The binder covered a patch of arsenate reductase where loops meet short stretches of helix. The surface was rich in lysine and arginine, with a glutamate and a cysteine among them. An 87-residue minibinder faced it with its second and third helices and the loop between them.

Target sequence: MTDFPVTIFHNPKCGTSRNTLAIIEAAGYAPTVVEYLKTGWTLEQLKDLAARTGVGARGLLRVKGTPAEELGLTDPAIADDAILAAMVEHPILVERPIVVTPKGAVLARPKERVLDVLDRQPPADAS

Starting binder sequence: MSRRRRRRKRRLLRRYRRLRRIVRREYRLLRRRGVSRETIEDLIDMVRDSYDDLEDDDVNDSELNDFEEEFDSFVDMFRKLRRRRRR

Structure prediction before any mutation:
């Protein structure tokens, strides 16, 4: 009798992350909230998320407010594996939030993209 | 992004920058009113995080509305902290 599990990789100081969580809760879910800045990432996890979100390693790269540029990660020639390795060392480099459900994974930027991976909708005024 | 949307975004970025500066400037006053260091720093961090997100890329009108609502909530939070009494 397992419900539809929803996991959000969450930064509570990020407005988009908080708003996405609010959409998930308004739709009636009790999501697993992972504060990735505290728990960190594994390389395997990041490879999986880069693939399943469809945005790739560079699409997951958070530049503003992080050391991404100083670490040389914005250079278009740098390999995806180098970006992912840096994300393991510096969890803040991963863009947020990421939402994973049985329907798939999404980088919820803008927040409404989370609806693509939910099987219920919040009330109409939640968007 | 439309010219009107870019102007709206620039105005909002200026408001976020100003709020962060004001909260930092009033740090000692807030501490004297009994506001914890953690509370003040969390507000500063949230304002900065929102500014960085807003600055980063093209934003649609829905996102701009979200950032404006969030800014207003930060102002309300700050005003409540300023009204605290030490007693």
């Amino acid at each position: 009798m397992t419900d539809f599990p929803v996991t959000i990789f969450h930064n509570p100081k990020c407005g988009t992350s908080r708003n996405t969580l609010a959409i998930i809760e308004a739709a009636g879910y009790a999501p697993t909230v992972v504060e990735y800045l505290k728990t960190g990432w594994t390389l395997e996890q990041l490879k999986d998320l880069a693939a399943r979100t469809g945005v790739g390693a560079r699409g997951l790269l958070r530049v503003k407010g992080t050391p991404a540029e100083e670490l040389g990660l914005t250079d278009p020639a740098i390999a995806d594996d180098a970006i992912l390795a840096a994300m393991v060392e510096h969890p803040i480099l991963v863009e947020r939030p990421i939402v994973v459900t049985p329907k798939g994974a999404v980088l919820a930027r803008p927040k409404e993209r989370v609806l693509d991976v939910l099987d219920r909708q919040p009330p109409a005024d939640a968007s | 992004m439309s010219r009107r949307r870019r102007r709206r975004k620039r105005r909002l970025l200026r408001r976020y920058r100003r709020l962060r500066r004001i909260v930092r400037r009033e740090y000692r006053l807030l501490r004297r009113r009994g506001v914890s260091r953690e509370t003040i720093e969390d507000l500063i961090d949230m304002v900065r995080d929102s500014y960085d997100d807003l600055e980063d890329d093209d934003v649609n009108d829905s996102e701009l509305n979200d950032f404006e609502e969030e800014f207003d909530s930060f102002v309300d939070m700050f005003r409540k902290l300023r009204r605290r009494r030490r007693r």

All structures and binding effects described here were predicted by computation, and none was measured. Each variant was made from, and compared with, the best design so far, called the template. Substitutions were always in the binder.

## Variant 1: Asp45Glu + Asp52Leu

In the second helix, Asp45 lay against the target's Lys13 and formed a salt bridge with it, while Asp52 rested on the target's Lys64. With both replaced, computed binding went up, and this variant became the template. Glu45 kept the same contacts, and Leu52 only grazed the target's Lys64 and Gly65. A longer acid or a less polar neighbor for Lys64 may have helped, but the effects could not be separated.

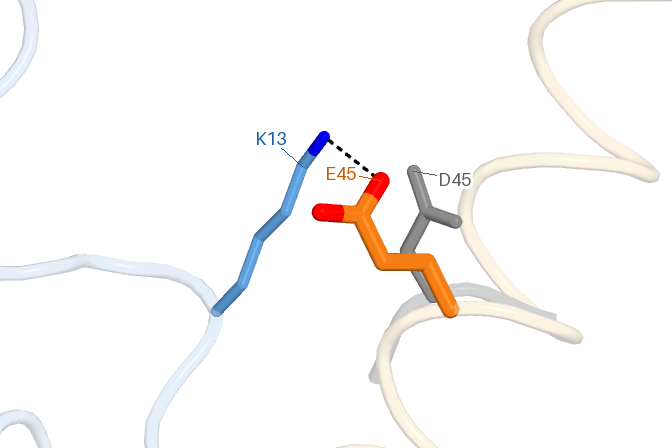
Asp45Glu beside the target's Lys13, with the old side chain in gray, the new one in orange and the target in blue. Only one of the repeated predictions is pictured each time, with dashes for its possible hydrogen bonds; some don't hold up in repeat predictions, and the text doesn't count them.

## Variant 2: Asp53Tyr + Phe74Glu

Asp53, in the second helix, formed salt bridges with the target's Arg96 and Arg109, close to the like charge of its Glu95. Phe74, in the third, brushed the target's Arg18. The variant ranked far lower and could not be placed reliably on the target. Removing the acid from between the arginines was a plausible cause, although Glu74 may have contributed.

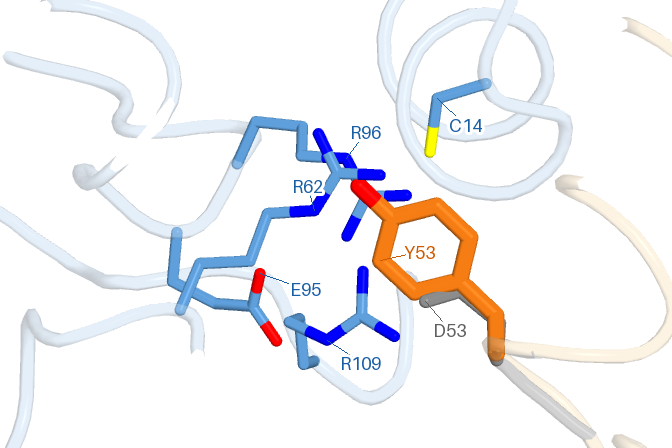
Asp53Tyr, laid onto the template's pose, with the target's Cys14, Arg62, Glu95, Arg96 and Arg109.

## Variant 3: Glu55Asp

Glu55, in the loop after the second helix, made a salt bridge with the target's Lys64. Shortening it was expected to enhance affinity, and Asp55 was carried forward. A backbone hydrogen bond to Lys64 replaced the salt bridge, suggesting that the loop sat more favorably against this lysine with the shorter acid.

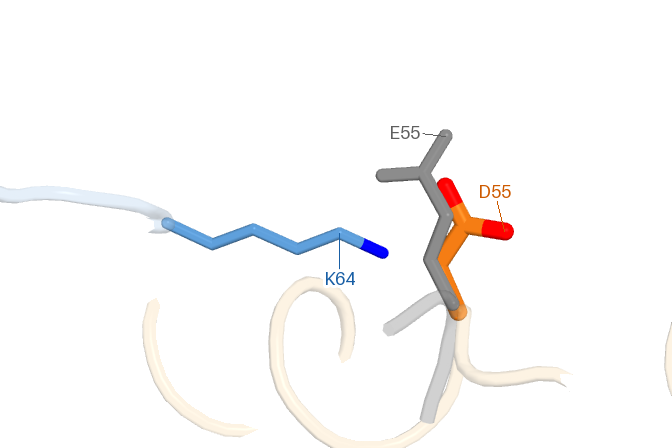
Glu55Asp with the target's Lys64.

## Variant 4: Glu26Asp

Glu26 lay in the first helix and had no lasting contact with the target. Computed binding was about the same with aspartate, so the template stood. Asp26 also lacked a partner, and a charge-preserving change away from the interface presumably had little to act on.

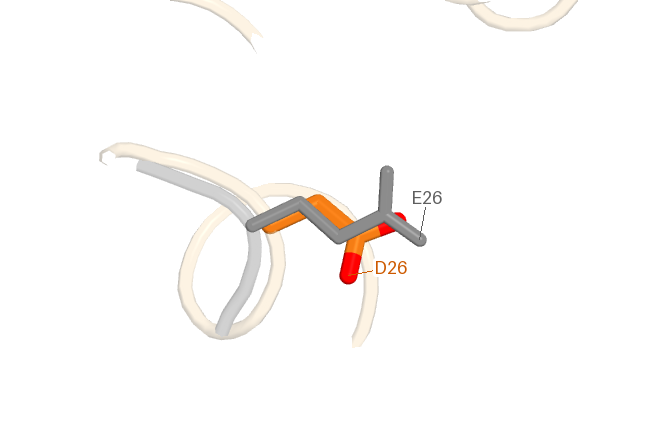
Glu26Asp, with no target residue near enough to show.

## Variant 5: Asp53Asn

Asp53, the partner of the target's Arg96 and Arg109, was exchanged for its amide. Computed binding fell sharply, and no dependable bound arrangement emerged. Asparagine is nearly the size of aspartate and can still form hydrogen bonds, so the loss pointed to the negative charge itself. Any relief of repulsion from the target's Glu95 apparently did not compensate.

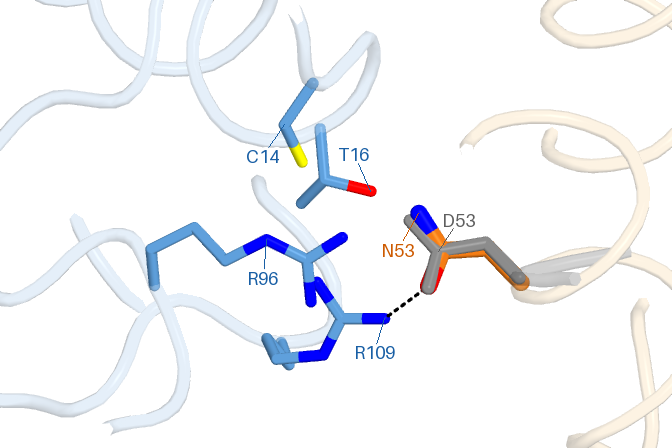
Asp53Asn with the target's Cys14, Thr16, Arg96 and Arg109.

## Variant 6: Asp42Ser

From the second helix, Asp42 formed a salt bridge with the target's Lys13. Serine here was expected to reduce affinity greatly. Short and neutral, Ser42 scarcely reached the lysine. The ion pair therefore seemed important, even though the binder's Glu45 offered another acid nearby.

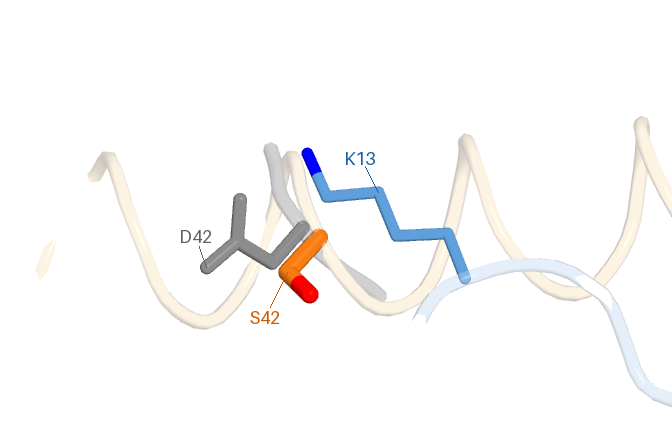
Asp42Ser with the target's Lys13.

## Variant 7: Met46Phe + Asp53Tyr

Both positions lay in the second helix, Met46 against the target's Lys13 and Asp53 paired with its Arg96 and Arg109. With aromatic rings in their place, the design ranked far below the template. Its position on the target was uncertain. Loss of the charge at 53 could have been enough, as in variant 5, leaving the effect of Phe46 unknown.

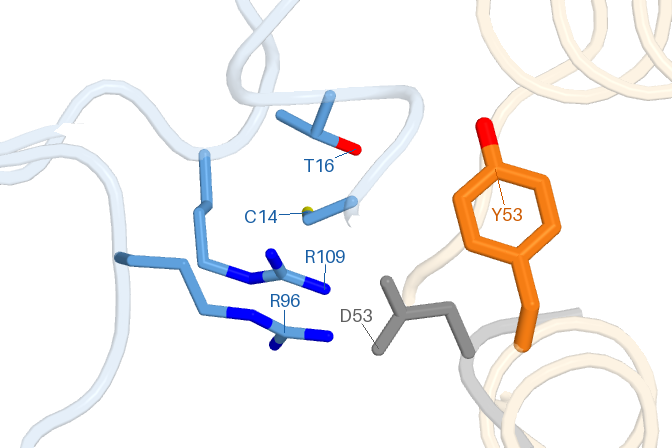
Asp53Tyr, superimposed on the template's pose, with the target's Cys14, Thr16, Arg96 and Arg109.

## Variant 8: Asp66Asn + Glu70Asp

Salt bridges joined Asp66 and Glu70 of the third helix to the target's Lys111 and Arg18, respectively. Computed binding went down steeply when the first was neutralized and the second shortened. Asn66 held a hydrogen bond to Lys111, while Asp70 only skimmed the target's Gly15, Arg18 and Asn19. The lost ion pairs probably explained the drop, though the share of each was unresolved.

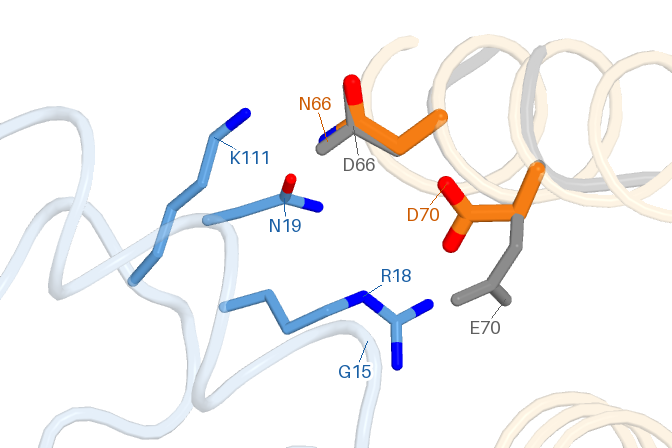
Asp66Asn + Glu70Asp with the target's Gly15, Arg18, Asn19 and Lys111.

## Variant 9: Arg48Asn + Leu52Gln

In the template's second helix, Arg48 lightly touched the target's Gly65, and Leu52 now leaned on its Lys64. This variant ranked lower. Asn48 had no consistent contact, and Gln52 lay against Gly65 instead of the lysine. Leucine may have better suited the hydrocarbon stem of Lys64, but removal of Arg48 could also have mattered.

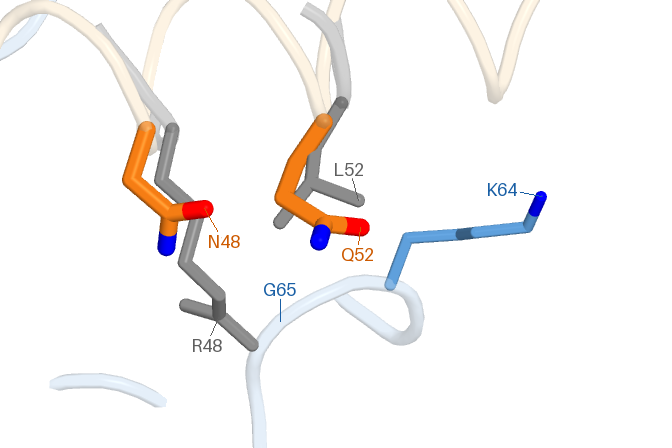
Arg48Asn + Leu52Gln with the target's Lys64 and Gly65.

## Variant 10: Phe74Tyr

Phe74, in marginal contact with the target's Arg18, received a hydroxyl group. The substitution was expected to enhance affinity and entered the template. Tyr74 formed a hydrogen bond with Arg18, and the binder's Glu70, a turn away in the third helix, settled against the target's Gly15. The hydroxyl likely turned a glancing contact into a specific one while preserving the ring.

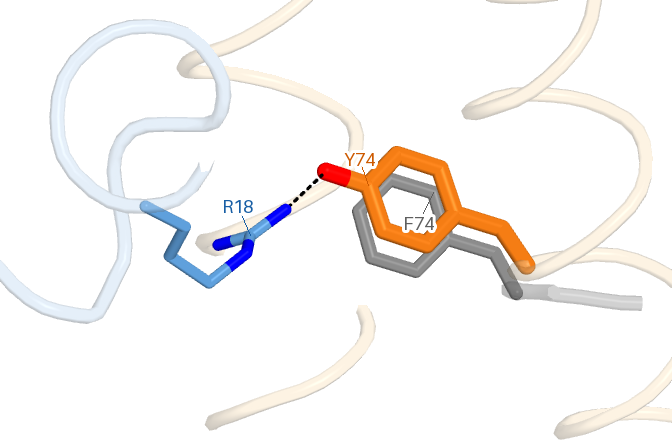
Phe74Tyr with the target's Arg18.

## Variant 11: Glu63Phe + Glu70Ser

Along the third helix, Glu63 rested on the target's Pro110 and Glu70 on its Gly15. Replacing them sent computed binding far down. Neither new residue kept a steady contact, the binder shifted, and its Asp49 lost its packing against the target's Cys14. The glutamates may have helped to seat the helix through shape and charge, but neither was changed alone.

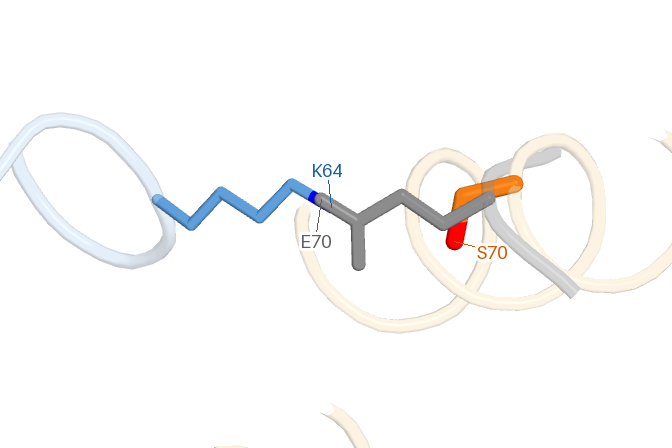
Glu70Ser, with the template laid onto the variant's pose and the target's Lys64 shown.

## Variant 12: Asp49Glu

Asp49, in the second helix, touched the target's Cys14 and formed salt bridges with its Arg62 and Arg96. The glutamate variant ranked higher and became the template. Glu49 retained those bridges and lay against the target's Lys13 instead of Cys14. The extra methylene probably allowed it to pack along the lysine while still reaching the arginines.

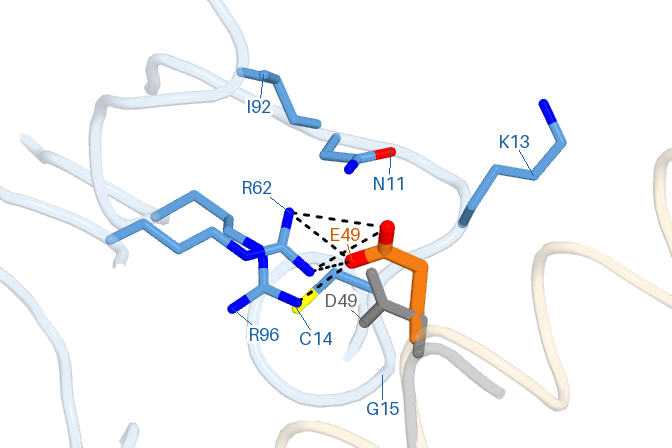
Asp49Glu among target residues including Lys13, Cys14, Arg62 and Arg96.

## Variant 13: Asp56Arg

Asp56, a loop residue that just reached the target's Lys64, had its charge reversed. Computed binding hardly moved, and aspartate was retained. Arg56 formed a salt bridge with the target's Glu95 but also approached its Arg62, Arg96 and Arg109, so attraction and repulsion may have roughly canceled.

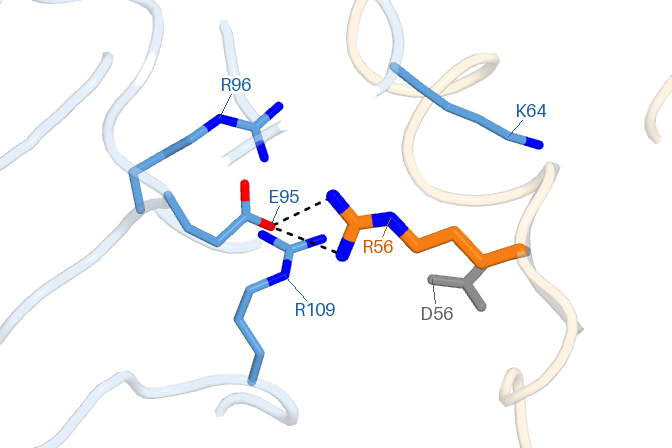
Asp56Arg with the target's Lys64, Glu95, Arg96 and Arg109.

## Variant 14: Glu45Lys + Asp53Asn

In the second helix, Glu45 lay along the target's Lys13, and Asp53 still bridged its Arg96 and Arg109. Together the substitutions were expected to reduce affinity severely. No trustworthy placement was found. Asp53Asn alone had already caused a large predicted loss, so any added cost of putting a lysine beside Lys13 could not be judged.

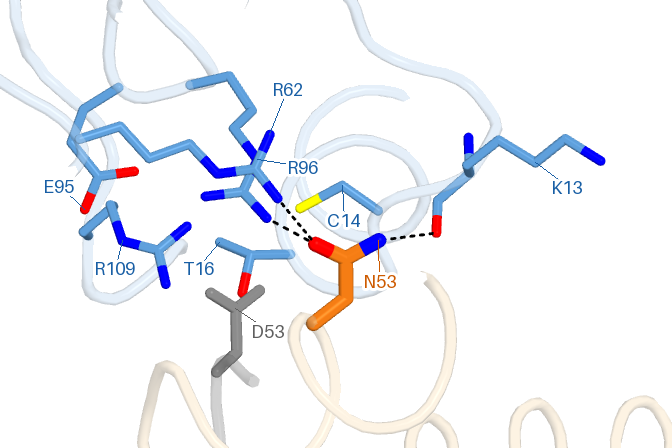
Asp53Asn among target residues including Lys13, Arg62, Glu95, Arg96 and Arg109.

## Variant 15: Val35Ala

Val35 sat in the loop between the first and second helices, without a regular target partner. The variant ranked level with the template and was not adopted. Ala35 also stayed off the target. Elsewhere, the binder's Asp56 packed against target Lys64 and its Asp57 paired with target Arg109, while its Arg48 neared the like-charged target Arg62. These distant changes brought no evident net benefit.

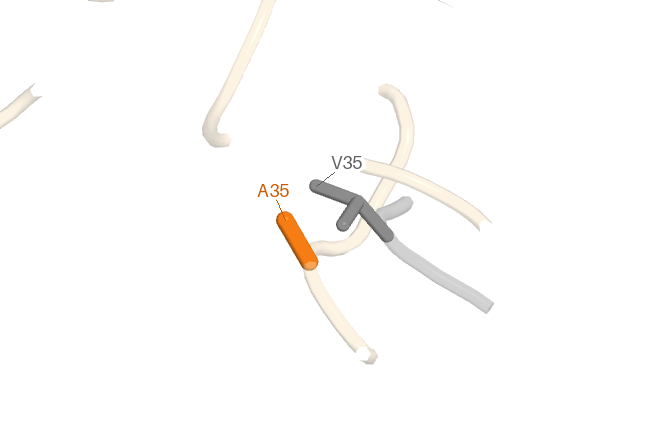
Val35Ala, with no target residue within drawing distance.

## Variant 16: Asp56Arg + Arg84Gly

Asp56 grazed the target's Lys64, whereas Arg84, late in the third helix, had no persistent contact. Expected affinity was essentially unchanged, and the template stayed. Arg56 again paired with the target's Glu95 near its Arg109, and Gly84 found no partner. The same balance of charges as in variant 13 may have applied.

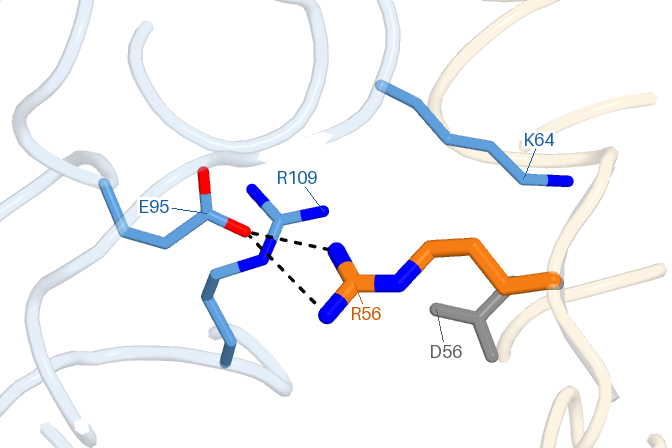
Asp56Arg with the target's Lys64, Glu95 and Arg109.

## Variant 17: Asn65Arg

Asn65 belonged to the third helix but did not steadily engage the target. Arginine left computed binding about where it was and was not kept. Arg65 made no stable contact either, which probably explained the indifference, although the binder's Arg48 drew near the target's Arg62.

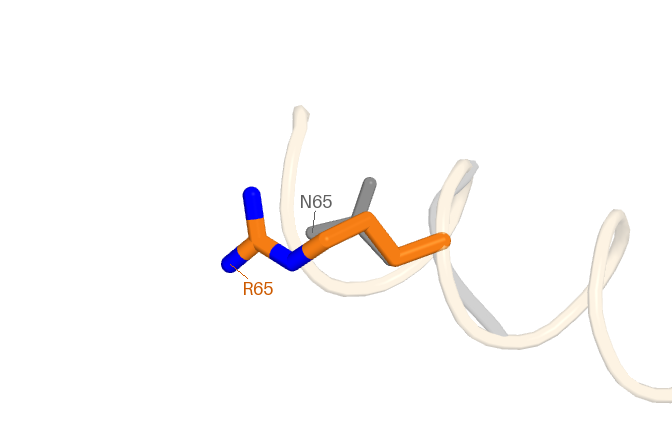
Asn65Arg, with no target residue close enough to appear.

## Variant 18: Phe71Tyr + Lys80Ala

Neither Phe71 nor Lys80, both in the third helix, had a sustained target contact. The variant ranked alongside the template, which was retained. The new residues likewise lacked partners. The binder's Glu63 came away from target Pro110 and its Arg48 approached target Arg62, apparently at little net cost.

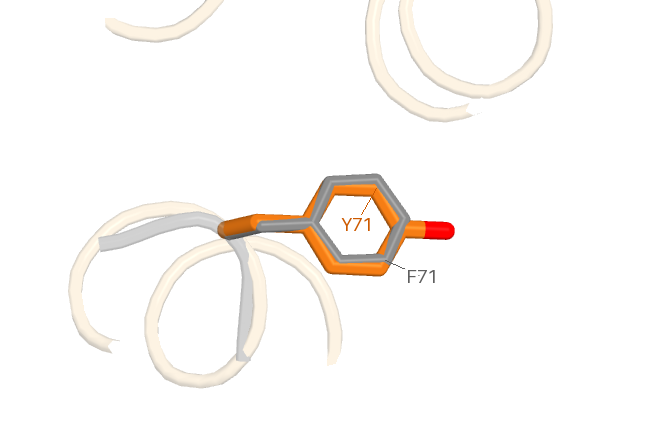
Phe71Tyr, with no target residue near enough to draw.

## The resulting design

The best design overall was variant 12, carrying Asp45Glu + Asp49Glu + Asp52Leu + Glu55Asp + Phe74Tyr. It ranked far higher than the starting binder, and its interface was predicted with confidence.

Final binder sequence: MSRRRRRRKRRLLRRYRRLRRIVRREYRLLRRRGVSRETIEDLIEMVRESYLDLDDDDVNDSELNDFEEEFDSYVDMFRKLRRRRRR

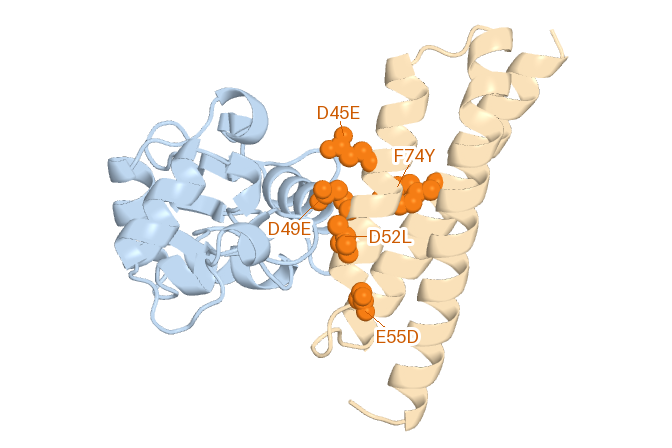
The final complex, with the target in pale blue, the binder in pale orange and side chains that differ from the start as orange spheres.

Against this basic surface, the predictions favored acids of suitable reach along the binder's second helix. The clearest case was aspartate at 53, facing the target's Arg96 and Arg109: every variant lacking it ranked far lower. Position 49 did better with glutamate than aspartate against the target's Arg62 and Arg96. An acid was also preferred at 42, where it joined the binder's Glu45, Met46 and Glu49 around the target's Lys13.

Near the target's Lys64 and Gly65, the predictions favored aspartate at binder position 55, along with Leu52 and Arg48, though these last were tested only in combinations. On the third helix they favored tyrosine at 74, hydrogen bonded to the target's Arg18. They also supported keeping Glu63, Asp66 and Glu70 against the target's Pro110, Lys111 and Gly15, again on the evidence of paired substitutions.

The changes to avoid, by these predictions, were replacing Asp42 or Asp53 with neutral residues and stripping acids from the contact face of the third helix. Reaching for the target's Glu95 with an arginine at 56 brought no computed gain, nor did substitutions away from the interface.